User: One tyrosine, on a strand of a YcaO domain-containing protein from Nitrobacteraceae, has several side chains of a 74-residue minibinder gathered around it. That protein is the target.

Target sequence: MHRAKKNVEELEAIGLQRLRMRPGCRGVSCLTLTLDDDGEWSLVPYGLGSSDGDLIRRAALAVSHQMHDEFDLIADT

Starting binder: NNNYSSDEYIAILLGIPDPLEKEAFLKSISTEELIKLYKAVLSILDAMPDKLSKEYLSYRLIAKIVKYVIDENA

Backbone model:
Amino acid sequence: MHRAKKNVEELEAIGLQRLRMRPGCRGVSCLTLTLDDDGEWSLVPYGLGSSDGDLIRRAALAVSHQMHDEFDLIADT
Amino acid sequence: NNNYSSDEYIAILLGIPDPLEKEAFLKSISTEELIKLYKAVLSILDAMPDKLSKEYLSYRLIAKIVKYVIDENA
């Protein structure tokens, strides 16, 4: 099970593209990487525009979870 | 009147876990104050050696949201 290695900026760009393709999420402007309380990375939204905040939060969590199966976070080289 | 220092704004923002709520808070602050805050957060980031620590990424999130709000005010 190889996961592609991506840095912070790459994960943010991929995540935002995926998020904005979800229903009701086209209007979100920004997605950025943080570490949660368990030390795992996740992608969190801001720049909501007219989008529904609860919808966007749920969608960003789903995108983050899906990407954990595909990518490992690495430091810049 | 909420003329907090940059350090006080940062403490408030670190206490707001939701980035959408951080954004809402920052929208109540003048652009002049936001620019001072942004420079202060960038100075903190520049001093931090571990760019993947939870602490670094927390300050980075603050910087990004502050910059976003500054740009929306333009």

How do they meet?

Reply: Every structure and outcome here is a computed prediction, untested by experiment. The tyrosine is the target's Tyr46. Binder helices 2 and 4 lie against it and the neighbouring strands, while charged binder residues reach the target's Glu9, Glu12, Asp37 and Arg57. Each step makes one edit to the template, meaning the best design so far.

User: Rank proline in place of the binder's Lys54 against the template. Which binds more strongly?

Reply: Neither; they are predicted to be equivalent. Lys54, in helix 4, rests on the target's Leu35 and forms a salt bridge with Asp37. Proline keeps only the Leu35 contact, suggesting that the charge pair adds little. The template stays.

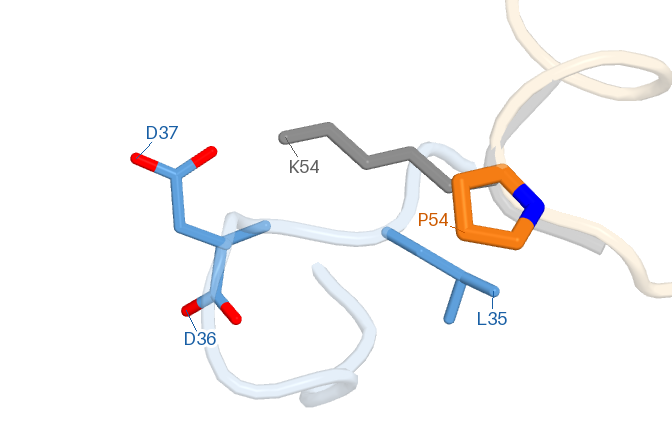
Proline in place of Lys54 near the target's Leu35 and Asp37, with the old side chain gray, the new one orange and target residues blue. The close-ups each come from a single predicted structure, whose polar contacts are dashed; only those that persist from model to model count as bonds in the text.

User: How does isoleucine in place of the binder's Lys64 alter the interaction?

Reply: The predicted interaction is diminished. This helix 4 lysine only grazes the target's Glu12, Thr32 and Tyr46. Isoleucine settles against Tyr46, but binder Leu61 loses that contact. A flexible positive side chain may suit the acidic neighbourhood better.

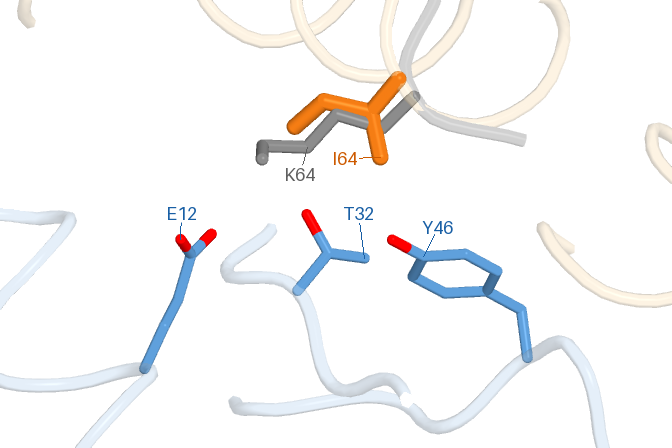
Isoleucine in place of Lys64, with the target's Glu12, Thr32 and Tyr46.

User: Help me understand how phenylalanine in place of the binder's Ile65 affects recognition.

Reply: Predicted recognition suffers. Both side chains reach the target's Tyr46 from helix 4. With phenylalanine, binder Leu20 and Leu61 lose their hold on that tyrosine, although Lys64 gains one. The larger ring probably crowds its neighbours.

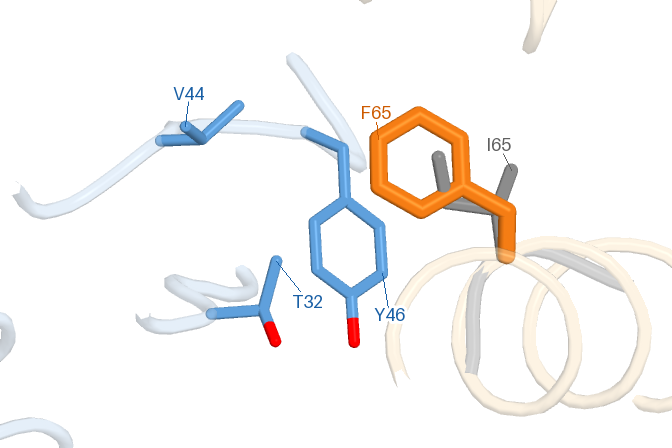
Phenylalanine in place of Ile65, with the target's Thr32, Val44 and Tyr46.

User: Is tryptophan in place of the binder's Glu23 neutral for binding?

Reply: No, it is predicted to be detrimental. From helix 2, Glu23 hydrogen-bonds to the backbone of Gly47, in a target loop. Tryptophan cannot accept a hydrogen bond as a carboxylate does, and it finds no lasting contact.

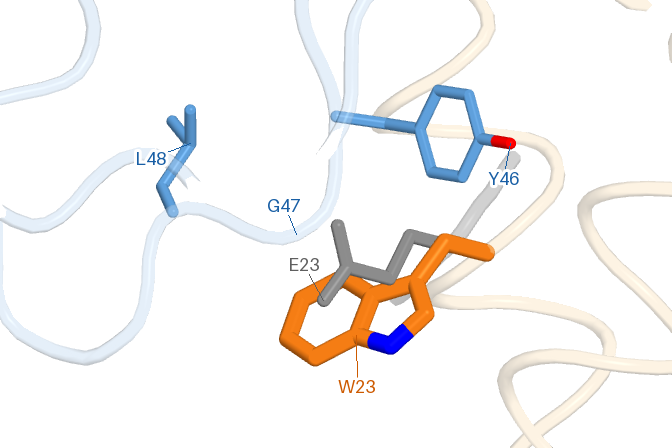
Tryptophan in place of Glu23, with the target's Tyr46, Gly47 and Leu48.

User: Is glutamate in place of the binder's Arg60 worth pursuing?

Reply: No, it is expected to bind far worse. Arg60, in helix 4, forms salt bridges with the target's Glu9 and Glu12 and a hydrogen bond with Thr32. Glutamate loses them all and is probably repelled by the acidic pair. Binder Lys64 picks up Glu12 and Thr32, apparently without compensating.

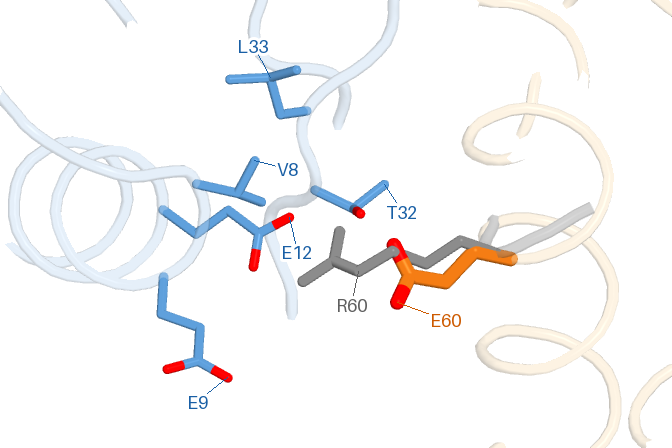
Glutamate in place of Arg60, with the target's Glu9, Glu12 and Thr32.

User: Which binds more strongly, the template or glutamine in place of the binder's Asp18?

Reply: They look equivalent in the predictions. Asp18, in the loop before helix 2, pairs with the target's Arg57, whereas neutral glutamine merely brushes Val44. That salt bridge seems dispensable, or is offset by binder Lys64 pairing with the target's Glu12. Asp18 stays.

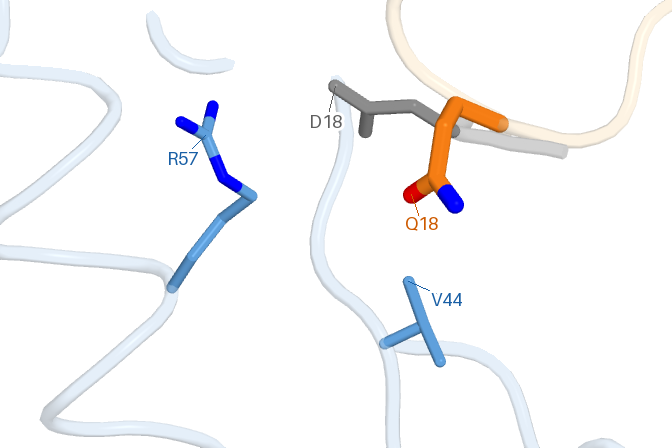
Glutamine in place of Asp18, with the target's Val44 and Arg57.

User: What does valine in place of the binder's Ile65 do to the interaction?

Reply: It leaves the predicted interaction essentially unaltered. Valine is a carbon shorter but still lies against the target's Tyr46. Taken with phenylalanine, this suggests the position tolerates trimming better than added bulk. The template keeps isoleucine.

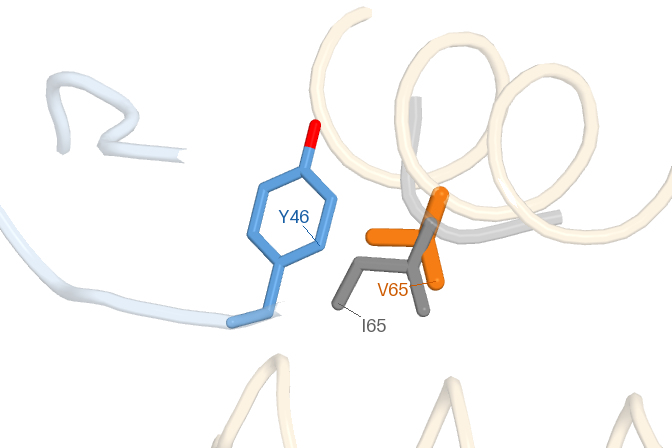
Valine in place of Ile65, beside the target's Tyr46.

User: How does alanine in place of the binder's Leu20 affect recognition?

Reply: Predicted recognition improves, and this becomes the template. Leu20, in helix 2, touches the target's Tyr46, Leu48 and Arg57; alanine gives up only Arg57. Elsewhere, binder Pro19 gains the target's Tyr46, Lys64 pairs with Glu12, and Tyr68 hydrogen-bonds to Ser29, while Lys54 leaves Leu35. A smaller side chain may let the binder seat more comfortably.

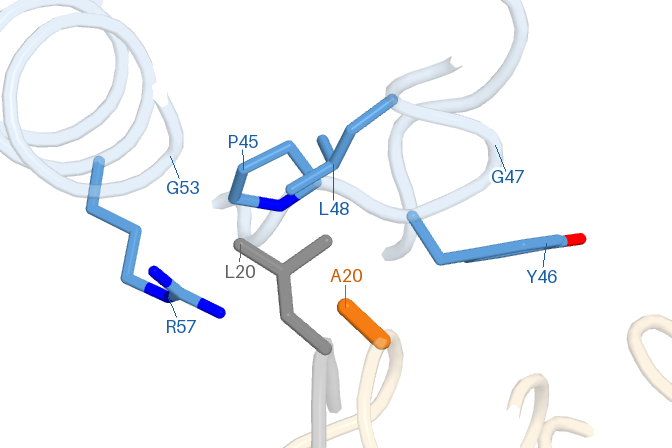
Alanine in place of Leu20, with the target's Tyr46, Leu48 and Arg57.

User: Is aspartate in place of the binder's Pro19 a neutral edit?

Reply: No, it is computed to be severely detrimental. Pro19, at the start of helix 2, sits against the target's Val44 and Tyr46. Aspartate hardly reaches Val44, and the neighbouring binder residues Asp18 and Ala20 lose Arg57 and Leu48 respectively. A charge probably suits this nonpolar patch poorly, and proline's rigidity may matter too.

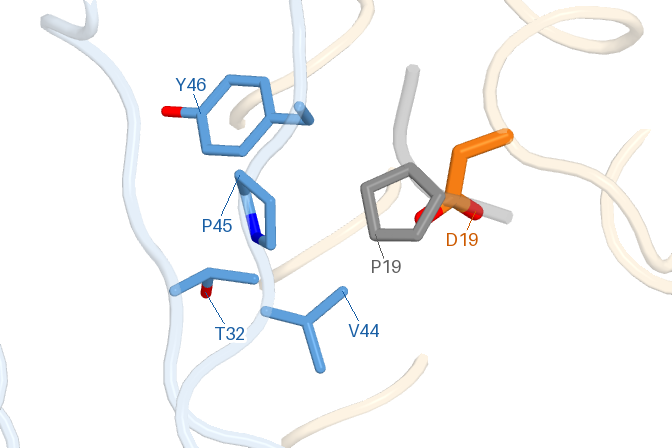
Aspartate in place of Pro19, with the target's Val44 and Tyr46.

User: Is threonine in place of the binder's Glu23 worth pursuing?

Reply: No, its predicted binding is much worse. Threonine can hydrogen-bond but seems too short to reach the target's Gly47 backbone, and it only skims Tyr46. Binder Tyr68 also loses the target's Ser29.

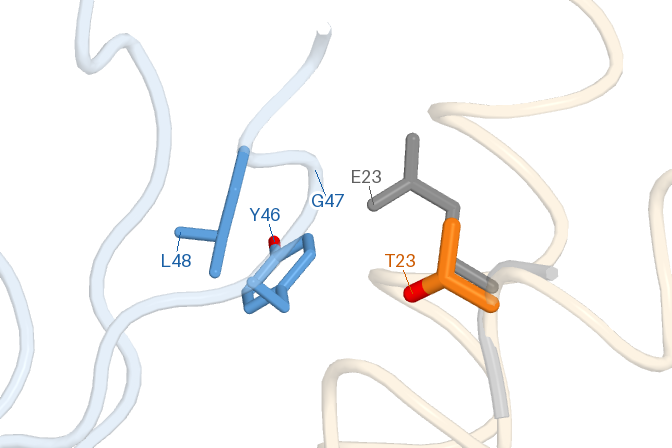
Threonine in place of Glu23, with the target's Tyr46 and Gly47.

User: Rank tyrosine in place of the binder's Ala20 against the template.

Reply: The template is predicted to bind more strongly. Tyrosine keeps alanine's contact with the target's Leu48 but loses Tyr46, and binder Tyr68 loses its hydrogen bond to Ser29. With both leucine and tyrosine trailing alanine, space here appears tight.

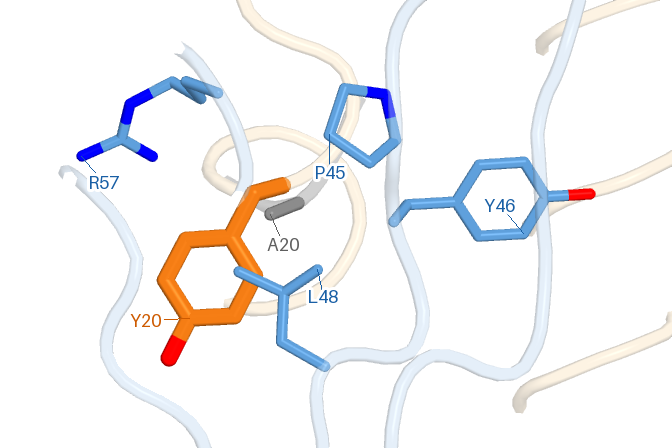
Tyrosine in place of Ala20, with the target's Tyr46 and Leu48.

User: State how phenylalanine in place of the binder's Tyr68 alters the interaction.

Reply: The modelled interaction is about the same. From helix 4, either ring covers the target's Ser29, Cys30, Tyr46 and Gly47. Removing the hydroxyl costs only the hydrogen bond to Ser29, so that bond appears to contribute little. Tyr68 stays.

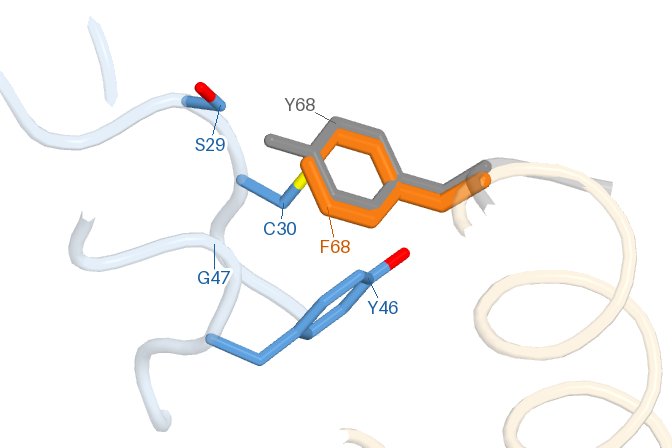
Phenylalanine in place of Tyr68, with the target's Ser29, Cys30, Tyr46 and Gly47.

User: What is the effect on recognition of histidine in place of the binder's Arg60?

Reply: Recognition is predicted to suffer. Histidine, shorter and mostly uncharged, trades the salt bridges with the target's Glu9 and Glu12 for a faint touch on Glu9. As with glutamate, the result points to a need for reach and positive charge.

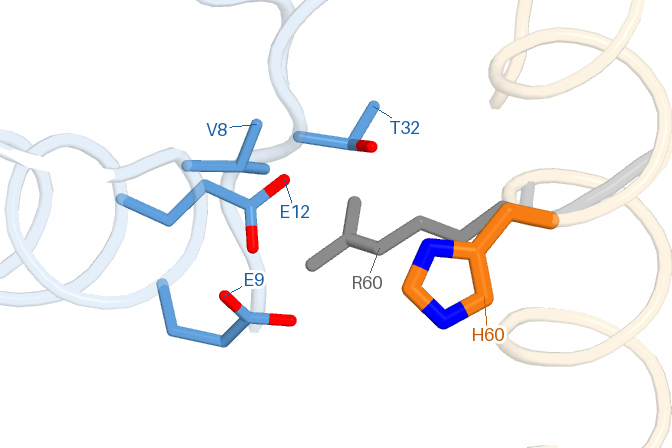
Histidine in place of Arg60, with the target's Glu9 and Glu12.

User: Is lysine in place of the binder's Glu23 neutral?

Reply: No, the predicted harm is large. Lysine has length, but its amine donates hydrogen bonds where glutamate accepts them. The bond to the target's Gly47 disappears, leaving a slight brush with Tyr46, and binder Tyr68 slips off Ser29 and Gly47.

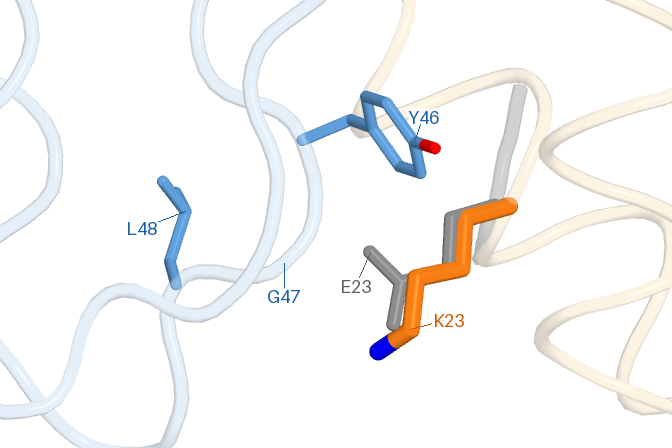
Lysine in place of Glu23, with the target's Tyr46 and Gly47.

User: Is lysine in place of the binder's Leu57 worth pursuing?

Reply: No, it is modelled as a far weaker binder. In the template, this helix 4 leucine nestles against the target's Val8 and Leu35. Lysine keeps only Leu35, while binder Leu52 loses the target's Leu73 and Leu61 loses Tyr46. Putting a charge among these nonpolar groups is the likely cost.

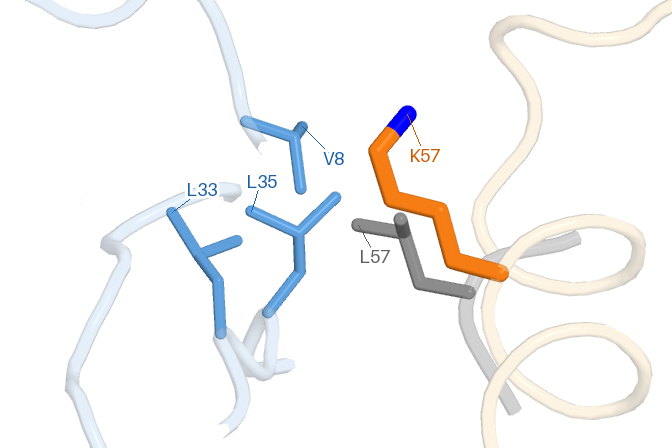
Lysine in place of Leu57, with the target's Val8, Leu33 and Leu35.

User: Which is stronger, the template or alanine in place of the binder's Glu23?

Reply: The template, by prediction. Alanine loses the bond to the target's Gly47 and makes no stable contact, and binder Tyr68 lets go of Ser29. Since alanine adds neither bulk nor charge, the glutamate itself seems to be contributing.

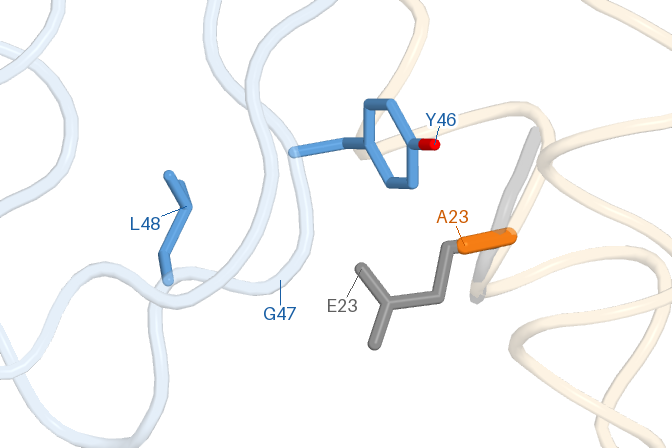
Alanine in place of Glu23, with the target's Tyr46, Gly47 and Leu48.

User: How does phenylalanine in place of the binder's Glu23 change the interaction?

Reply: The computed interaction is greatly diminished. The ring does lie against the target's Tyr46 and Gly47, but the backbone hydrogen bond is gone, and binder Tyr68 loses Ser29, Tyr46 and Gly47. The new ring seems to displace existing packing.

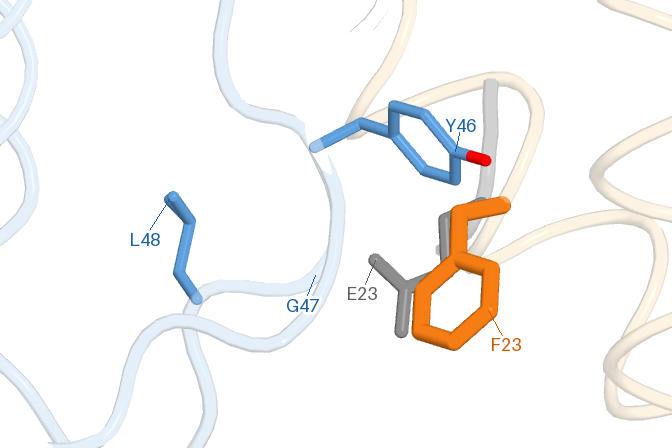
Phenylalanine in place of Glu23, with the target's Tyr46 and Gly47.

User: Help me understand what threonine in place of the binder's Leu61 does to recognition.

Reply: Recognition improves in the predictions, so this becomes the template. Leu61, in helix 4, leans on the target's Thr32 and Tyr46. Threonine gives up Tyr46 but stays against Thr32 and hydrogen-bonds to it. Binder Pro19, Lys54 and Arg60 also gain the target's Thr32, Leu35 and Val8 respectively. A small polar residue apparently matches this hydroxyl-bearing spot, though size and hydrogen bonding cannot be separated here.

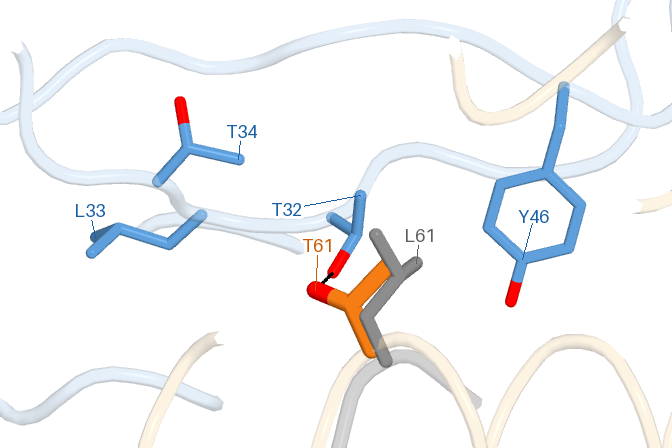
Threonine in place of Leu61, with the target's Thr32 and Tyr46.

User: Is aspartate in place of the binder's Glu23 neutral for binding?

Reply: No, it is predicted to be strongly detrimental. Aspartate keeps the charge but, one carbon shorter, scarcely meets the target's Gly47 and makes no hydrogen bond to it. Binder Asp18, Pro19 and Ala20 also lose Arg57, Thr32 and Tyr46 respectively. Charge without reach appears insufficient.

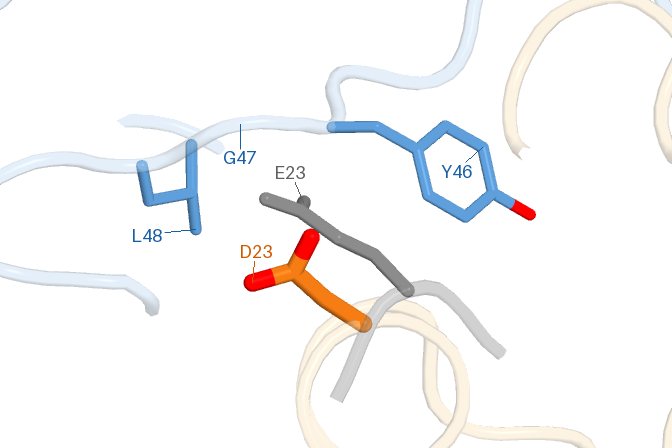
Aspartate in place of Glu23, with the target's Tyr46, Gly47 and Leu48.

User: Which design is best overall?

Reply: The one with alanine in place of Leu20 and threonine in place of Leu61. It is predicted to bind far better than the start, with a confidently modelled interface.

Final binder: NNNYSSDEYIAILLGIPDPAEKEAFLKSISTEELIKLYKAVLSILDAMPDKLSKEYLSYRTIAKIVKYVIDENA

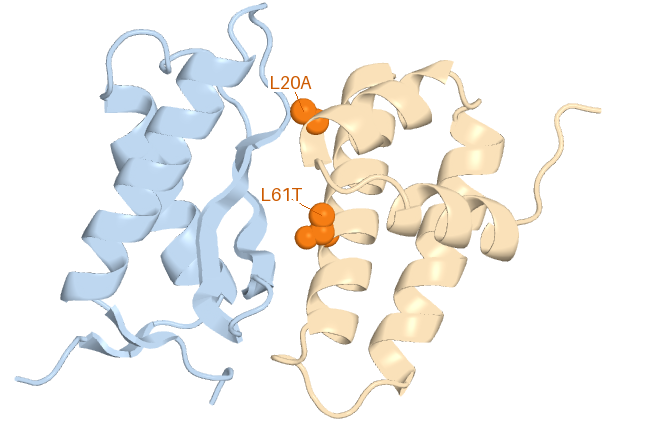
The whole final complex, with the target pale blue, the binder pale orange and the side chains that differ from the start as orange spheres.

User: What does this target want from a binder?

Reply: The predictions favor precise polar contacts alongside compact packing. Binder position 23 wants glutamate, whose length and carboxylate suit the target's Gly47 backbone; every replacement tried fares worse. Position 60 wants arginine facing the target's Glu9 and Glu12, with Lys64 nearby preferred over isoleucine.

Around the target's Tyr46, they favor proline at binder position 19, alanine at 20, isoleucine or valine at 65, and either tyrosine or phenylalanine at 68. Threonine at 61 complements the target's Thr32, and leucine at 57 suits its Leu35. The salt bridges from binder Asp18 and Lys54 each look optional.

They argue against bulky rings at binder positions 20 and 65, charges at the nonpolar positions 19 and 57, loss of the positive charge at 60, and even a conservative shortening of Glu23.